Minibinder replacements against a sarcosine oxidase gamma subunit

The target is a sarcosine oxidase gamma subunit family protein from a Porticoccaceae bacterium.

Target sequence: MTVMERVKMLNEPMRESPLIYFHDCASGNHLPKAGTYSSIDVAPKLVVREQHYWNHLNLRGDANAEDFFQAVSRILGISLPLEPGRYNSAVGKDGMIEHSLYWLGPDEWLLISQQSAKQLENKLRETLKGHVSITDVTGGQTLLSLSGDDDAIQTVLKKSSVYNFDAWESAGDLGGRCANTTFGKTSALVSNKKNGSYDLIIRRSFSDYFALWLLDAGREFGICILGPQVIQDKISTQS

Starting binder sequence: MREEIKKMVKSMSEEEFREFEKFFDKIARMLEELLESKDLTEEEREMVKRVKKELNSAIVYVEWLWARA

Here is the predicted structure of the unmutated complex.
Amino acid sequence: MTVMERVKMLNEPMRESPLIYFHDCASGNHLPKAGTYSSIDVAPKLVVREQHYWNHLNLRGDANAEDFFQAVSRILGISLPLEPGRYNSAVGKDGMIEHSLYWLGPDEWLLISQQSAKQLENKLRETLKGHVSITDVTGGQTLLSLSGDDDAIQTVLKKSSVYNFDAWESAGDLGGRCANTTFGKTSALVSNKKNGSYDLIIRRSFSDYFALWLLDAGREFGICILGPQVIQDKISTQS
Amino acid sequence: MREEIKKMVKSMSEEEFREFEKFFDKIARMLEELLESKDLTEEEREMVKRVKKELNSAIVYVEWLWARA
């Protein structure tokens, strides 16, 4: 069976996720640094990190309701994004990003949070009497970050989407631009970050395809994929 | 030189590696802020772009070594 035949098998009904394979490298020896894949034997130009330890929450509410806007600000520390293509973030007491809130539509947001849907729903329901819903969608999504060489990043993005990410202004410390748009043969919620990297939030059911797409799109540069055990520790920073 | 860097990275604790990433993230953000500045000449802007390119290469190299250690 050739490499191309193995790739074709990965595009059929799921047998094994490439991201599961990358993360499974620690299973034998329990090395906290394990769970990586490199597409080349020398230093790559790109890093892809999967970040497992976030809660993914769909938030719906009335953006015109003052109590909803104020509750989001008070409970999350975030000004509710009201315009297309915007996300805002807030840090917790330890100085690490605790919440990021992405505009998805006039009454819909994606919340990426260190707090659970149950904790946040309880807080919101104690404050709000109106029509609000919060739904835990963690099991259906995953978050990847793409970092490394700026030219390589842009080349991968240009290969992946017709959306003009070059038109985005630079991200601020606690917010930036986002777009839910085509990416390869699927879609991603793409966002820029202050350090020049990009976050990609994708449906978990497409994770195999997405990994293979990124490996192909970035093949001339090389990609290192970091496992979740290492990524979670590396993201927990204090300023 | 490279073997010494590999050895240093392999000996890092997770907390030490986190501090390394935090330090370089701060520098990356500073460089992006400079690129948005209207005060740079074209030559200065190209210099900042070169510095950022070298920083990103160094970060990726260390992260790659850490992941393999």

Every structure and every effect on binding described here is a computed prediction, not a measurement.

1. Would D25Q be preferred over the starting binder, our first parent, whose Asp25 in helix 2 hydrogen-bonds to the target's Asn195? No, the parent is predicted to bind far better. The variant cannot be placed reliably on the target. Glutamine can also form hydrogen bonds, so aspartate's shorter reach or its charge may be what matters.

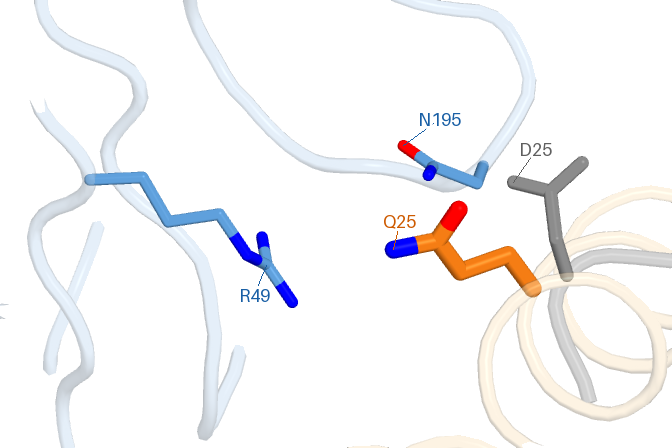
D25Q overlaid on the parent's pose near Arg49 and Asn195, with the old side chain gray, the new one orange and target residues blue. Throughout, dashed lines are the polar contacts of just the one model drawn; the text follows the consensus of the predictions, so the two can differ.

2. Does V60A reduce affinity, given that the binder's Val60 in helix 3 rests against the target's Pro44, Lys45 and Val47? Yes, predicted affinity falls sharply, and no dependable binding arrangement emerges. Alanine's lone methyl group probably cannot cover the nonpolar surface that branched valine covers.

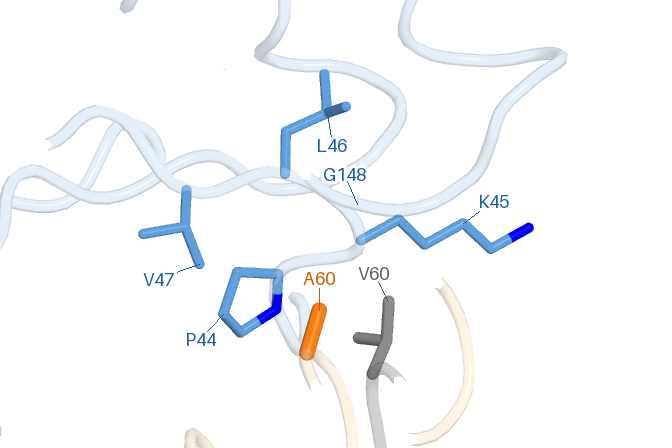
V60A beside the target's Pro44, Lys45, Leu46, Val47 and Gly148.

3. Can you tell me whether S57L improves affinity, when the binder's Ser57 in helix 3 has no lasting contact with the target? Yes, predicted affinity improves. Leu57 reaches the target's Lys45. Lysine carries its charge at the end of a hydrocarbon stem, which plausibly gives leucine a surface to lie against. This design becomes the parent.

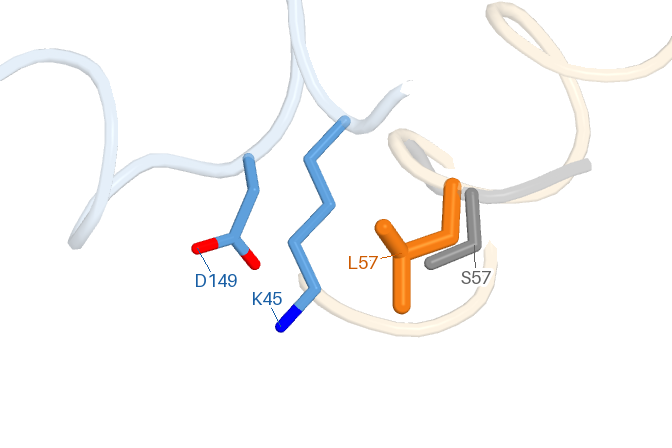
S57L with the target's Lys45 and Asp149.

4. Would E14A be preferred over the parent, whose Glu14 at the start of helix 2 has no steady partner on the target? No, neither is predicted to bind appreciably better. Alanine finds no partner either, so the glutamate seems to contribute little. The parent stays.

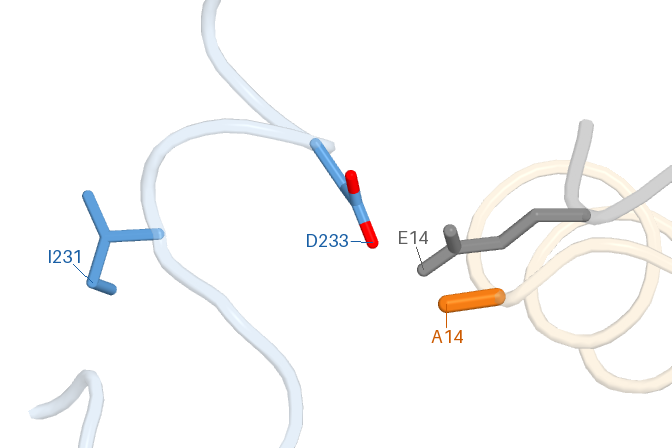
E14A near the target's Ile231 and Asp233.

5. Does D25W, which trades the binder's hydrogen-bonding aspartate beside the target's Asn195 for a large ring, reduce affinity? Yes, the model says it does. Trp25 lies against the target's Ser147, Asn195 and Ser197, but the binder shifts. Its Lys22 gains a salt bridge to the target's Asp94, while its Arg29 loses the target's Asp173 and Asn195, and its Glu36 loses the hydrogen bond to the target's Ser170. As with glutamine, a longer, uncharged side chain seems to unsettle helix 2.

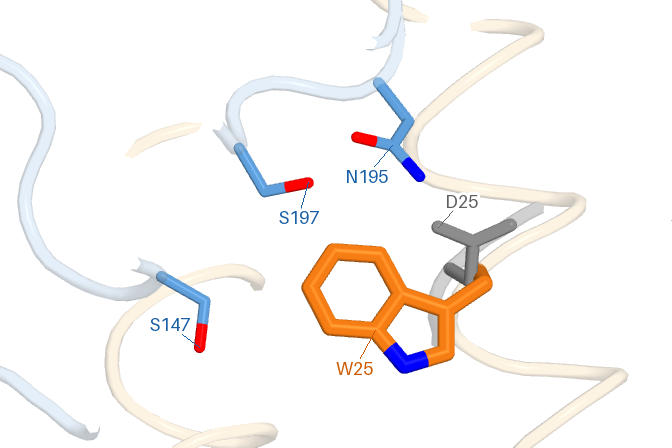
D25W among the target's Ser147, Asn195 and Ser197.

6. In the binder, Arg18 has no steady target contact, Lys53 forms salt bridges with the target's Asp149 and Asp151, and Ala67 sits against the target's Thr36. Does R18I+K53M+A67L improve affinity? No, predicted affinity drops steeply, and the model finds no convincing placement. Removing a positive charge from an acidic patch is a likely cause, and leucine may crowd position 67, but this design cannot separate the replacements.

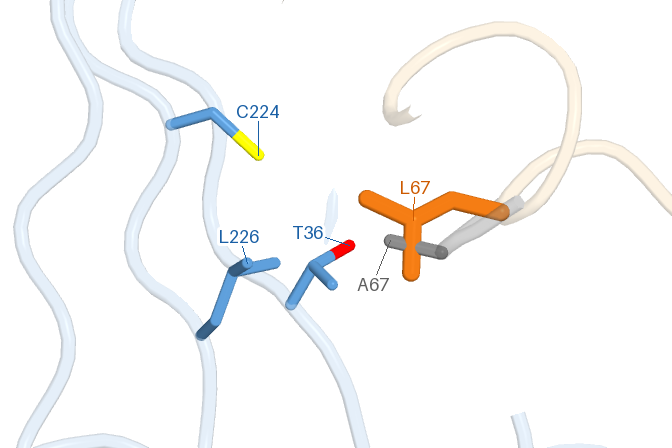
A67L overlaid on the parent's pose, with the target's Thr36, Cys224 and Leu226.

7. Would E21L be preferred over the parent, whose Glu21 in helix 2 forms a salt bridge with the target's Arg49? No, the parent is expected to bind better. Leu21 keeps no regular contact with the target. The likely cost is a lost charge pair with no nonpolar contact to make up for it.

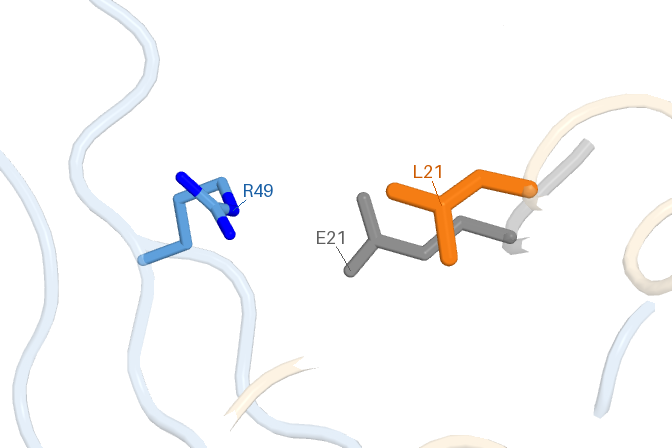
E21L beside the target's Arg49.

8. Does M30A reduce affinity, when the binder's Met30 in helix 2 makes no consistent contact with the target? No, it leaves predicted affinity about as it is. Ala30 also stays clear of the target, which probably explains why the loss of bulk is tolerated. The parent keeps its methionine.

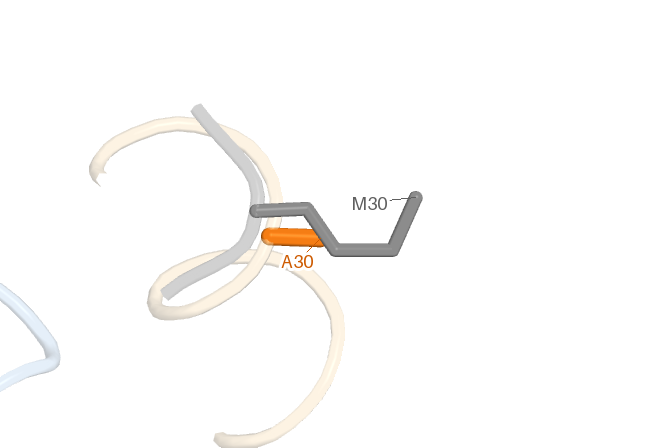
M30A, with no target residue close enough to be drawn.

9. The binder's Arg18 has no steady partner, and its Glu33 lies near the target's like-charged Asp173. Its Asn56 sits against the target's Gly148, hydrogen-bonding to that residue's backbone and to Asp150. Would you expect R18Y+E33P+N56G to improve affinity? No, computed affinity drops a long way, leaving no trustworthy pose. Proline and glycine both tend to destabilize helices, and glycine gives up asparagine's side-chain hydrogen bonds. Any of the replacements could contribute.

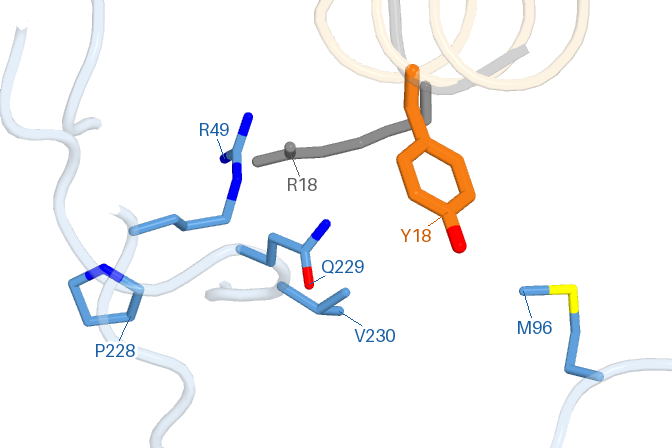
R18Y overlaid on the parent's pose, with the target's Arg49, Met96, Pro228, Gln229 and Val230.

10. Would Y61L be preferred over the parent, whose Tyr61 in helix 3 leans on the target's Ala43? No, the parent is predicted to bind far better, and the variant's position on the target is uncertain. The contact looks modest for so large an effect. Perhaps a broad, flat ring covers this loop in a way leucine cannot.

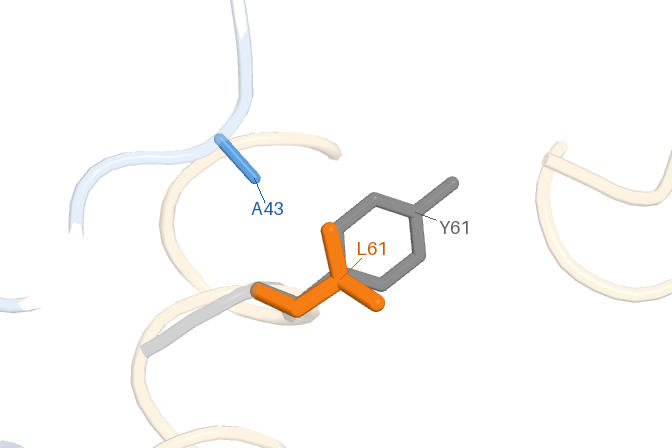
Y61L overlaid on the parent's pose beside the target's Ala43.

11. Does E14R, which reverses the charge of a binder residue with no steady target contact, reduce affinity? Yes, it lowers predicted affinity. Arg14 only grazes the target's Ile231 and Gln232, which does not explain the loss. Since alanine is tolerated here, the trouble probably lies in adding arginine rather than in removing glutamate.

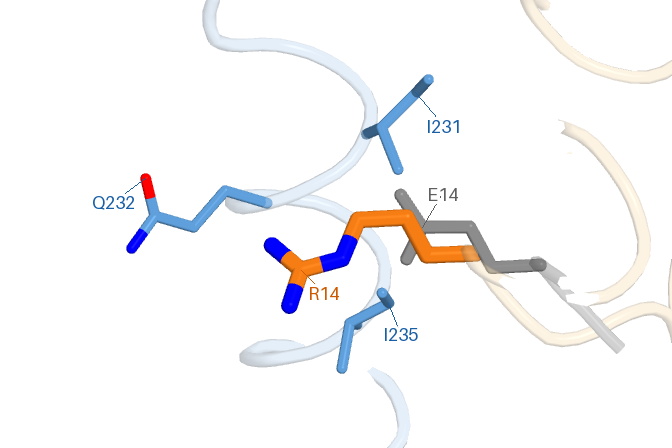
E14R near the target's Ile231, Gln232 and Ile235.

12. The binder's Trp64 in helix 3 hydrogen-bonds to the target's Ser38 and lies against Val42, Ala43, Pro44 and Cys224, while the binder's Arg68 has no lasting contact. Does W64V+R68A improve affinity? No, predicted affinity drops heavily, and no reliable complex emerges. Suspicion falls on losing tryptophan's wide ring, although this pair alone cannot establish that.

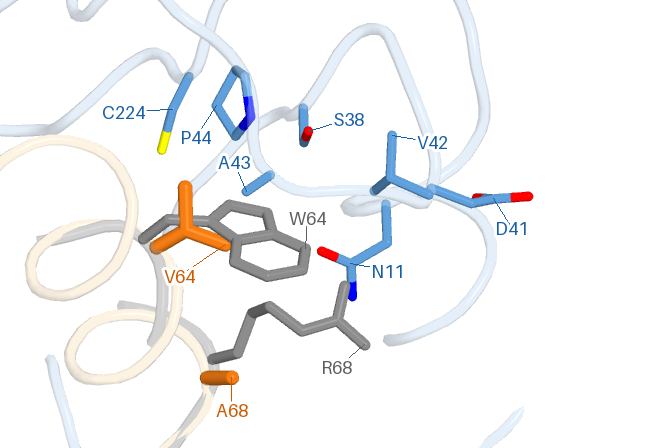
W64V+R68A overlaid on the parent's pose, with the target's Asn11, Ser38, Asp41, Val42, Ala43, Pro44 and Cys224.

13. The binder's Glu32 lies along the target's Lys194, Asn195 and Gly196, close to the like-charged Asp150. Its Glu36 hydrogen-bonds to the target's Ser170, and its Asn56 to the target's Gly148 and Asp150. Would E32D+E36T+N56A be preferred over the parent? No, the parent is modelled as binding far better, and the variant has no credible placement. Each replacement shortens a side chain, so several polar contacts may be lost together, with none singled out.

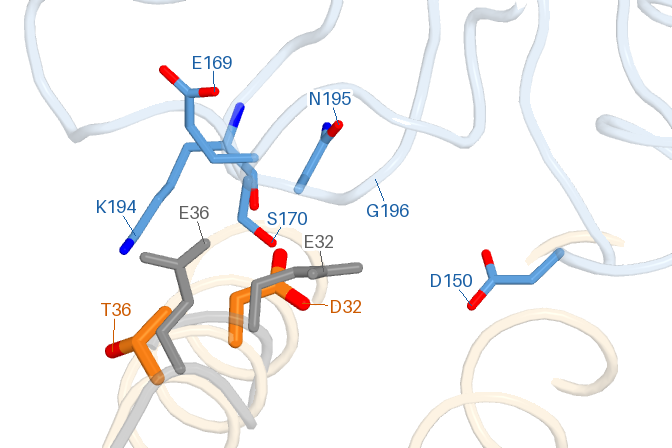
E32D+E36T overlaid on the parent's pose, with the target's Asp150, Glu169, Ser170, Lys194, Asn195 and Gly196.

14. Does W64I alone reduce affinity, replacing the binder's ring that meets the target's Ser38, Val42, Ala43, Pro44 and Cys224? Yes, the predicted reduction is large, and the model cannot settle on a pose. Nonpolar character is apparently not enough. Isoleucine, like valine, lacks tryptophan's broad face and hydrogen-bond donor, and both are less comfortable in a helix.

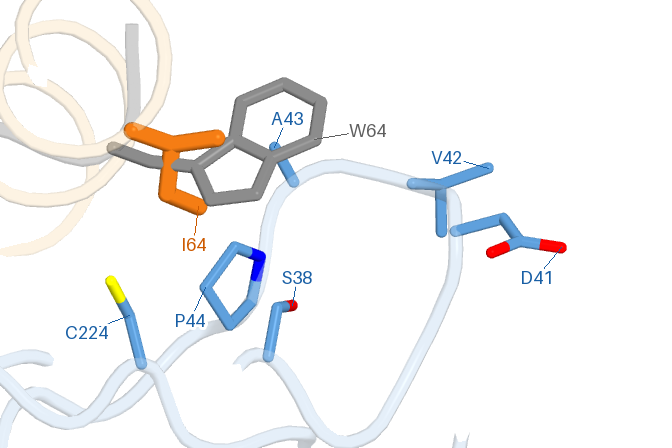
W64I overlaid on the parent's pose, with the target's Ser38, Asp41, Val42, Ala43, Pro44 and Cys224.

15. In helix 3 of the parent, Glu63 forms a salt bridge with the target's Arg49, and Trp66 has no steady contact. Can you say whether E63Q+W66F improves affinity? Yes, predicted affinity improves. Gln63 settles against the target's Val47 and Leu226, Phe66 brushes its Val230, and the binder's Trp64 gains contact with the target's Thr36. A neutral side chain may suit that nonpolar surface well enough to repay the lost bridge, but the credit belongs to the pair. This design becomes the parent.

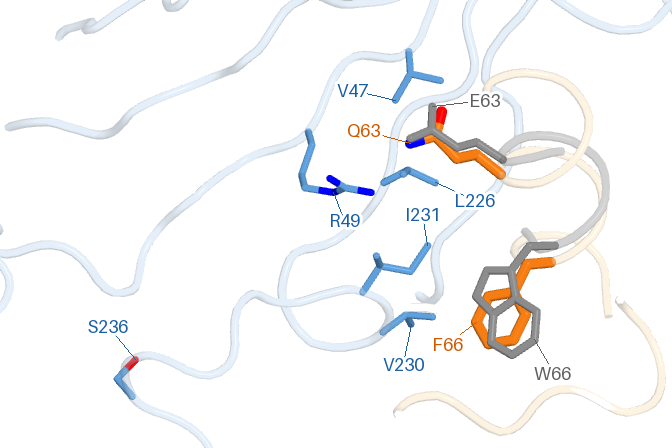
E63Q+W66F with the target's Val47, Arg49, Leu226, Val230, Ile231 and Ser236.

16. The binder's Glu36 hydrogen-bonds to the target's Ser170, its Leu57 rests on the target's Lys45 and Asp149, and its Ala67 lightly touches the target's Ala34, Cys224 and Leu226. Would E36M+L57R+A67G be preferred over the parent? No, the parent is predicted to bind better. Met36 still touches Ser170 but without the hydrogen bond, Arg57 holds no steady contact, and Gly67 skims the target's Ala34, Gly35, Thr36 and Leu226. The lost bond, the lost leucine contact and a more flexible helix end could each contribute.

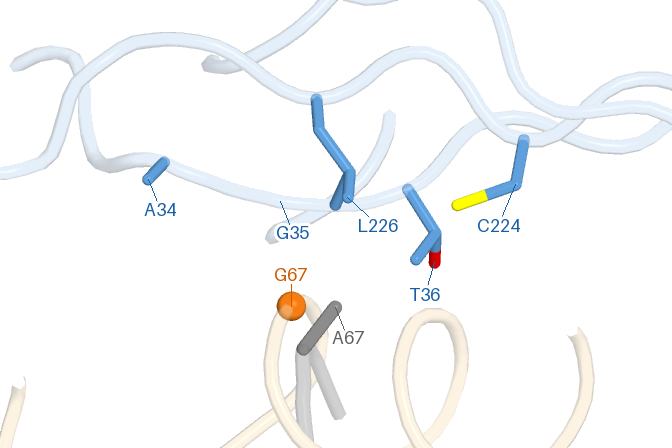
A67G near the target's Ala34, Gly35, Thr36, Cys224 and Leu226.

17. The binder's Ser13 in a loop, Arg68 at the end of helix 3 and terminal Ala69 all lack steady target contacts. Does S13N+R68A+A69Q reduce affinity? No, it raises predicted affinity, and this design becomes the parent. None of the new residues engages the target steadily, so contacts do not explain the gain. The presence of R68A here does support the suspicion that W64V caused the loss in design 12.

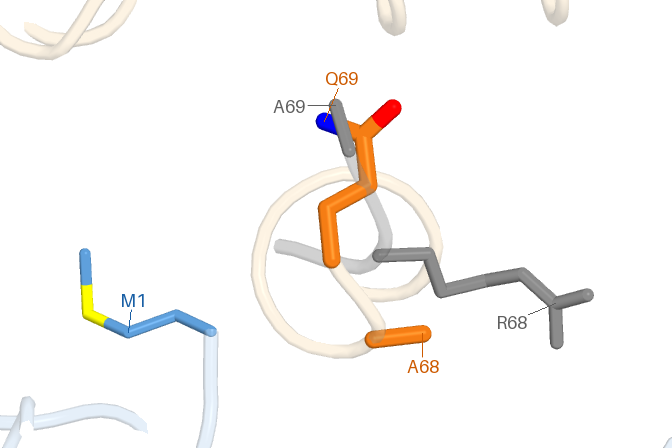
R68A+A69Q with the target's Met1.

18. Would you say E33D improves affinity, when the binder's Glu33 in helix 2 makes only glancing contact with the target's Lys194? No, predicted affinity holds about steady. Asp33 forms a salt bridge with Lys194, and the binder's Glu32 no longer sits close to the target's Asp150. Both changes look favorable, but an exposed charge pair competes with water and may add little. The parent stays.

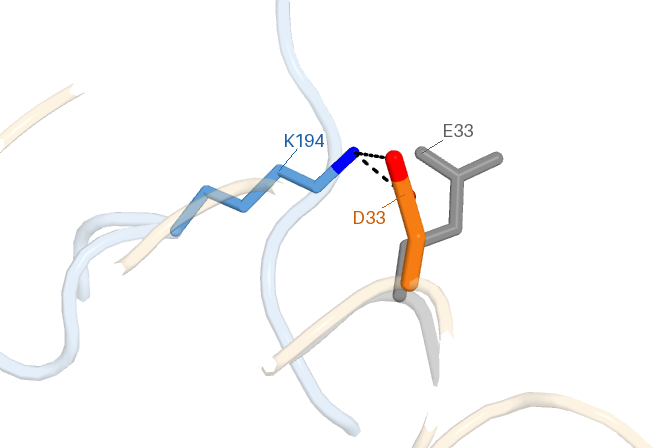
E33D beside the target's Lys194.

The best binder overall is design 17, which carries S13N+S57L+E63Q+W66F+R68A+A69Q. It is predicted to bind far better than the starting binder, and its interface is modelled with confidence.

Final binder sequence: MREEIKKMVKSMNEEEFREFEKFFDKIARMLEELLESKDLTEEEREMVKRVKKELNLAIVYVQWLFAAQ

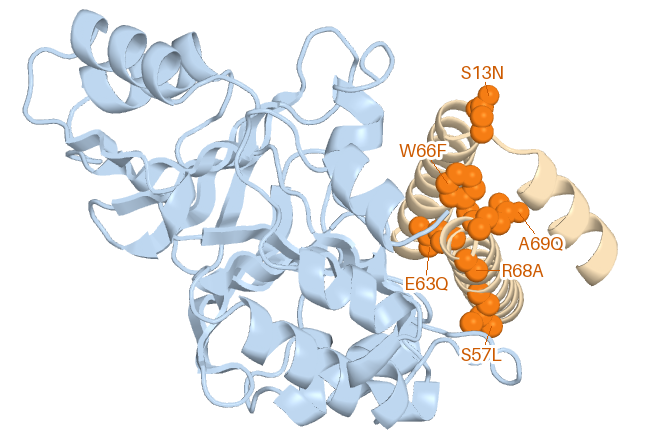
The whole final complex, with the target pale blue, the binder pale orange and side chains that differ from the start as orange spheres.

What does this target want from a binder? On helix 3, the predictions favor well-fitted nonpolar and aromatic side chains over the target's stretch from Ala43 to Val47: leucine at 57, valine at 60, tyrosine at 61 and tryptophan at 64. Neutral glutamine at 63, against the target's Val47 and Leu226, is favored in company with phenylalanine at 66.

Around that patch, the predictions favor polar partners, especially the binder's Glu21 for the target's Arg49 and its short, acidic Asp25 for the target's Asn195. The final model also pairs the binder's Lys52 and Lys53 with the acidic run from Asp149 to Asp151 on the target, and the binder's Arg29, Glu36 and Asn56 with the target's Asp173, Ser170 and Gly148 backbone, respectively. None of those five is tested alone, so the case for each is less certain.

The predictions weigh against smaller side chains at binder positions 60, 61 and 64, longer uncharged ones at 25, leucine at 21 and arginine at 14. They also disfavor combinations that strip polar contacts or put proline or glycine into the helices, and they give no automatic reward for an extra salt bridge.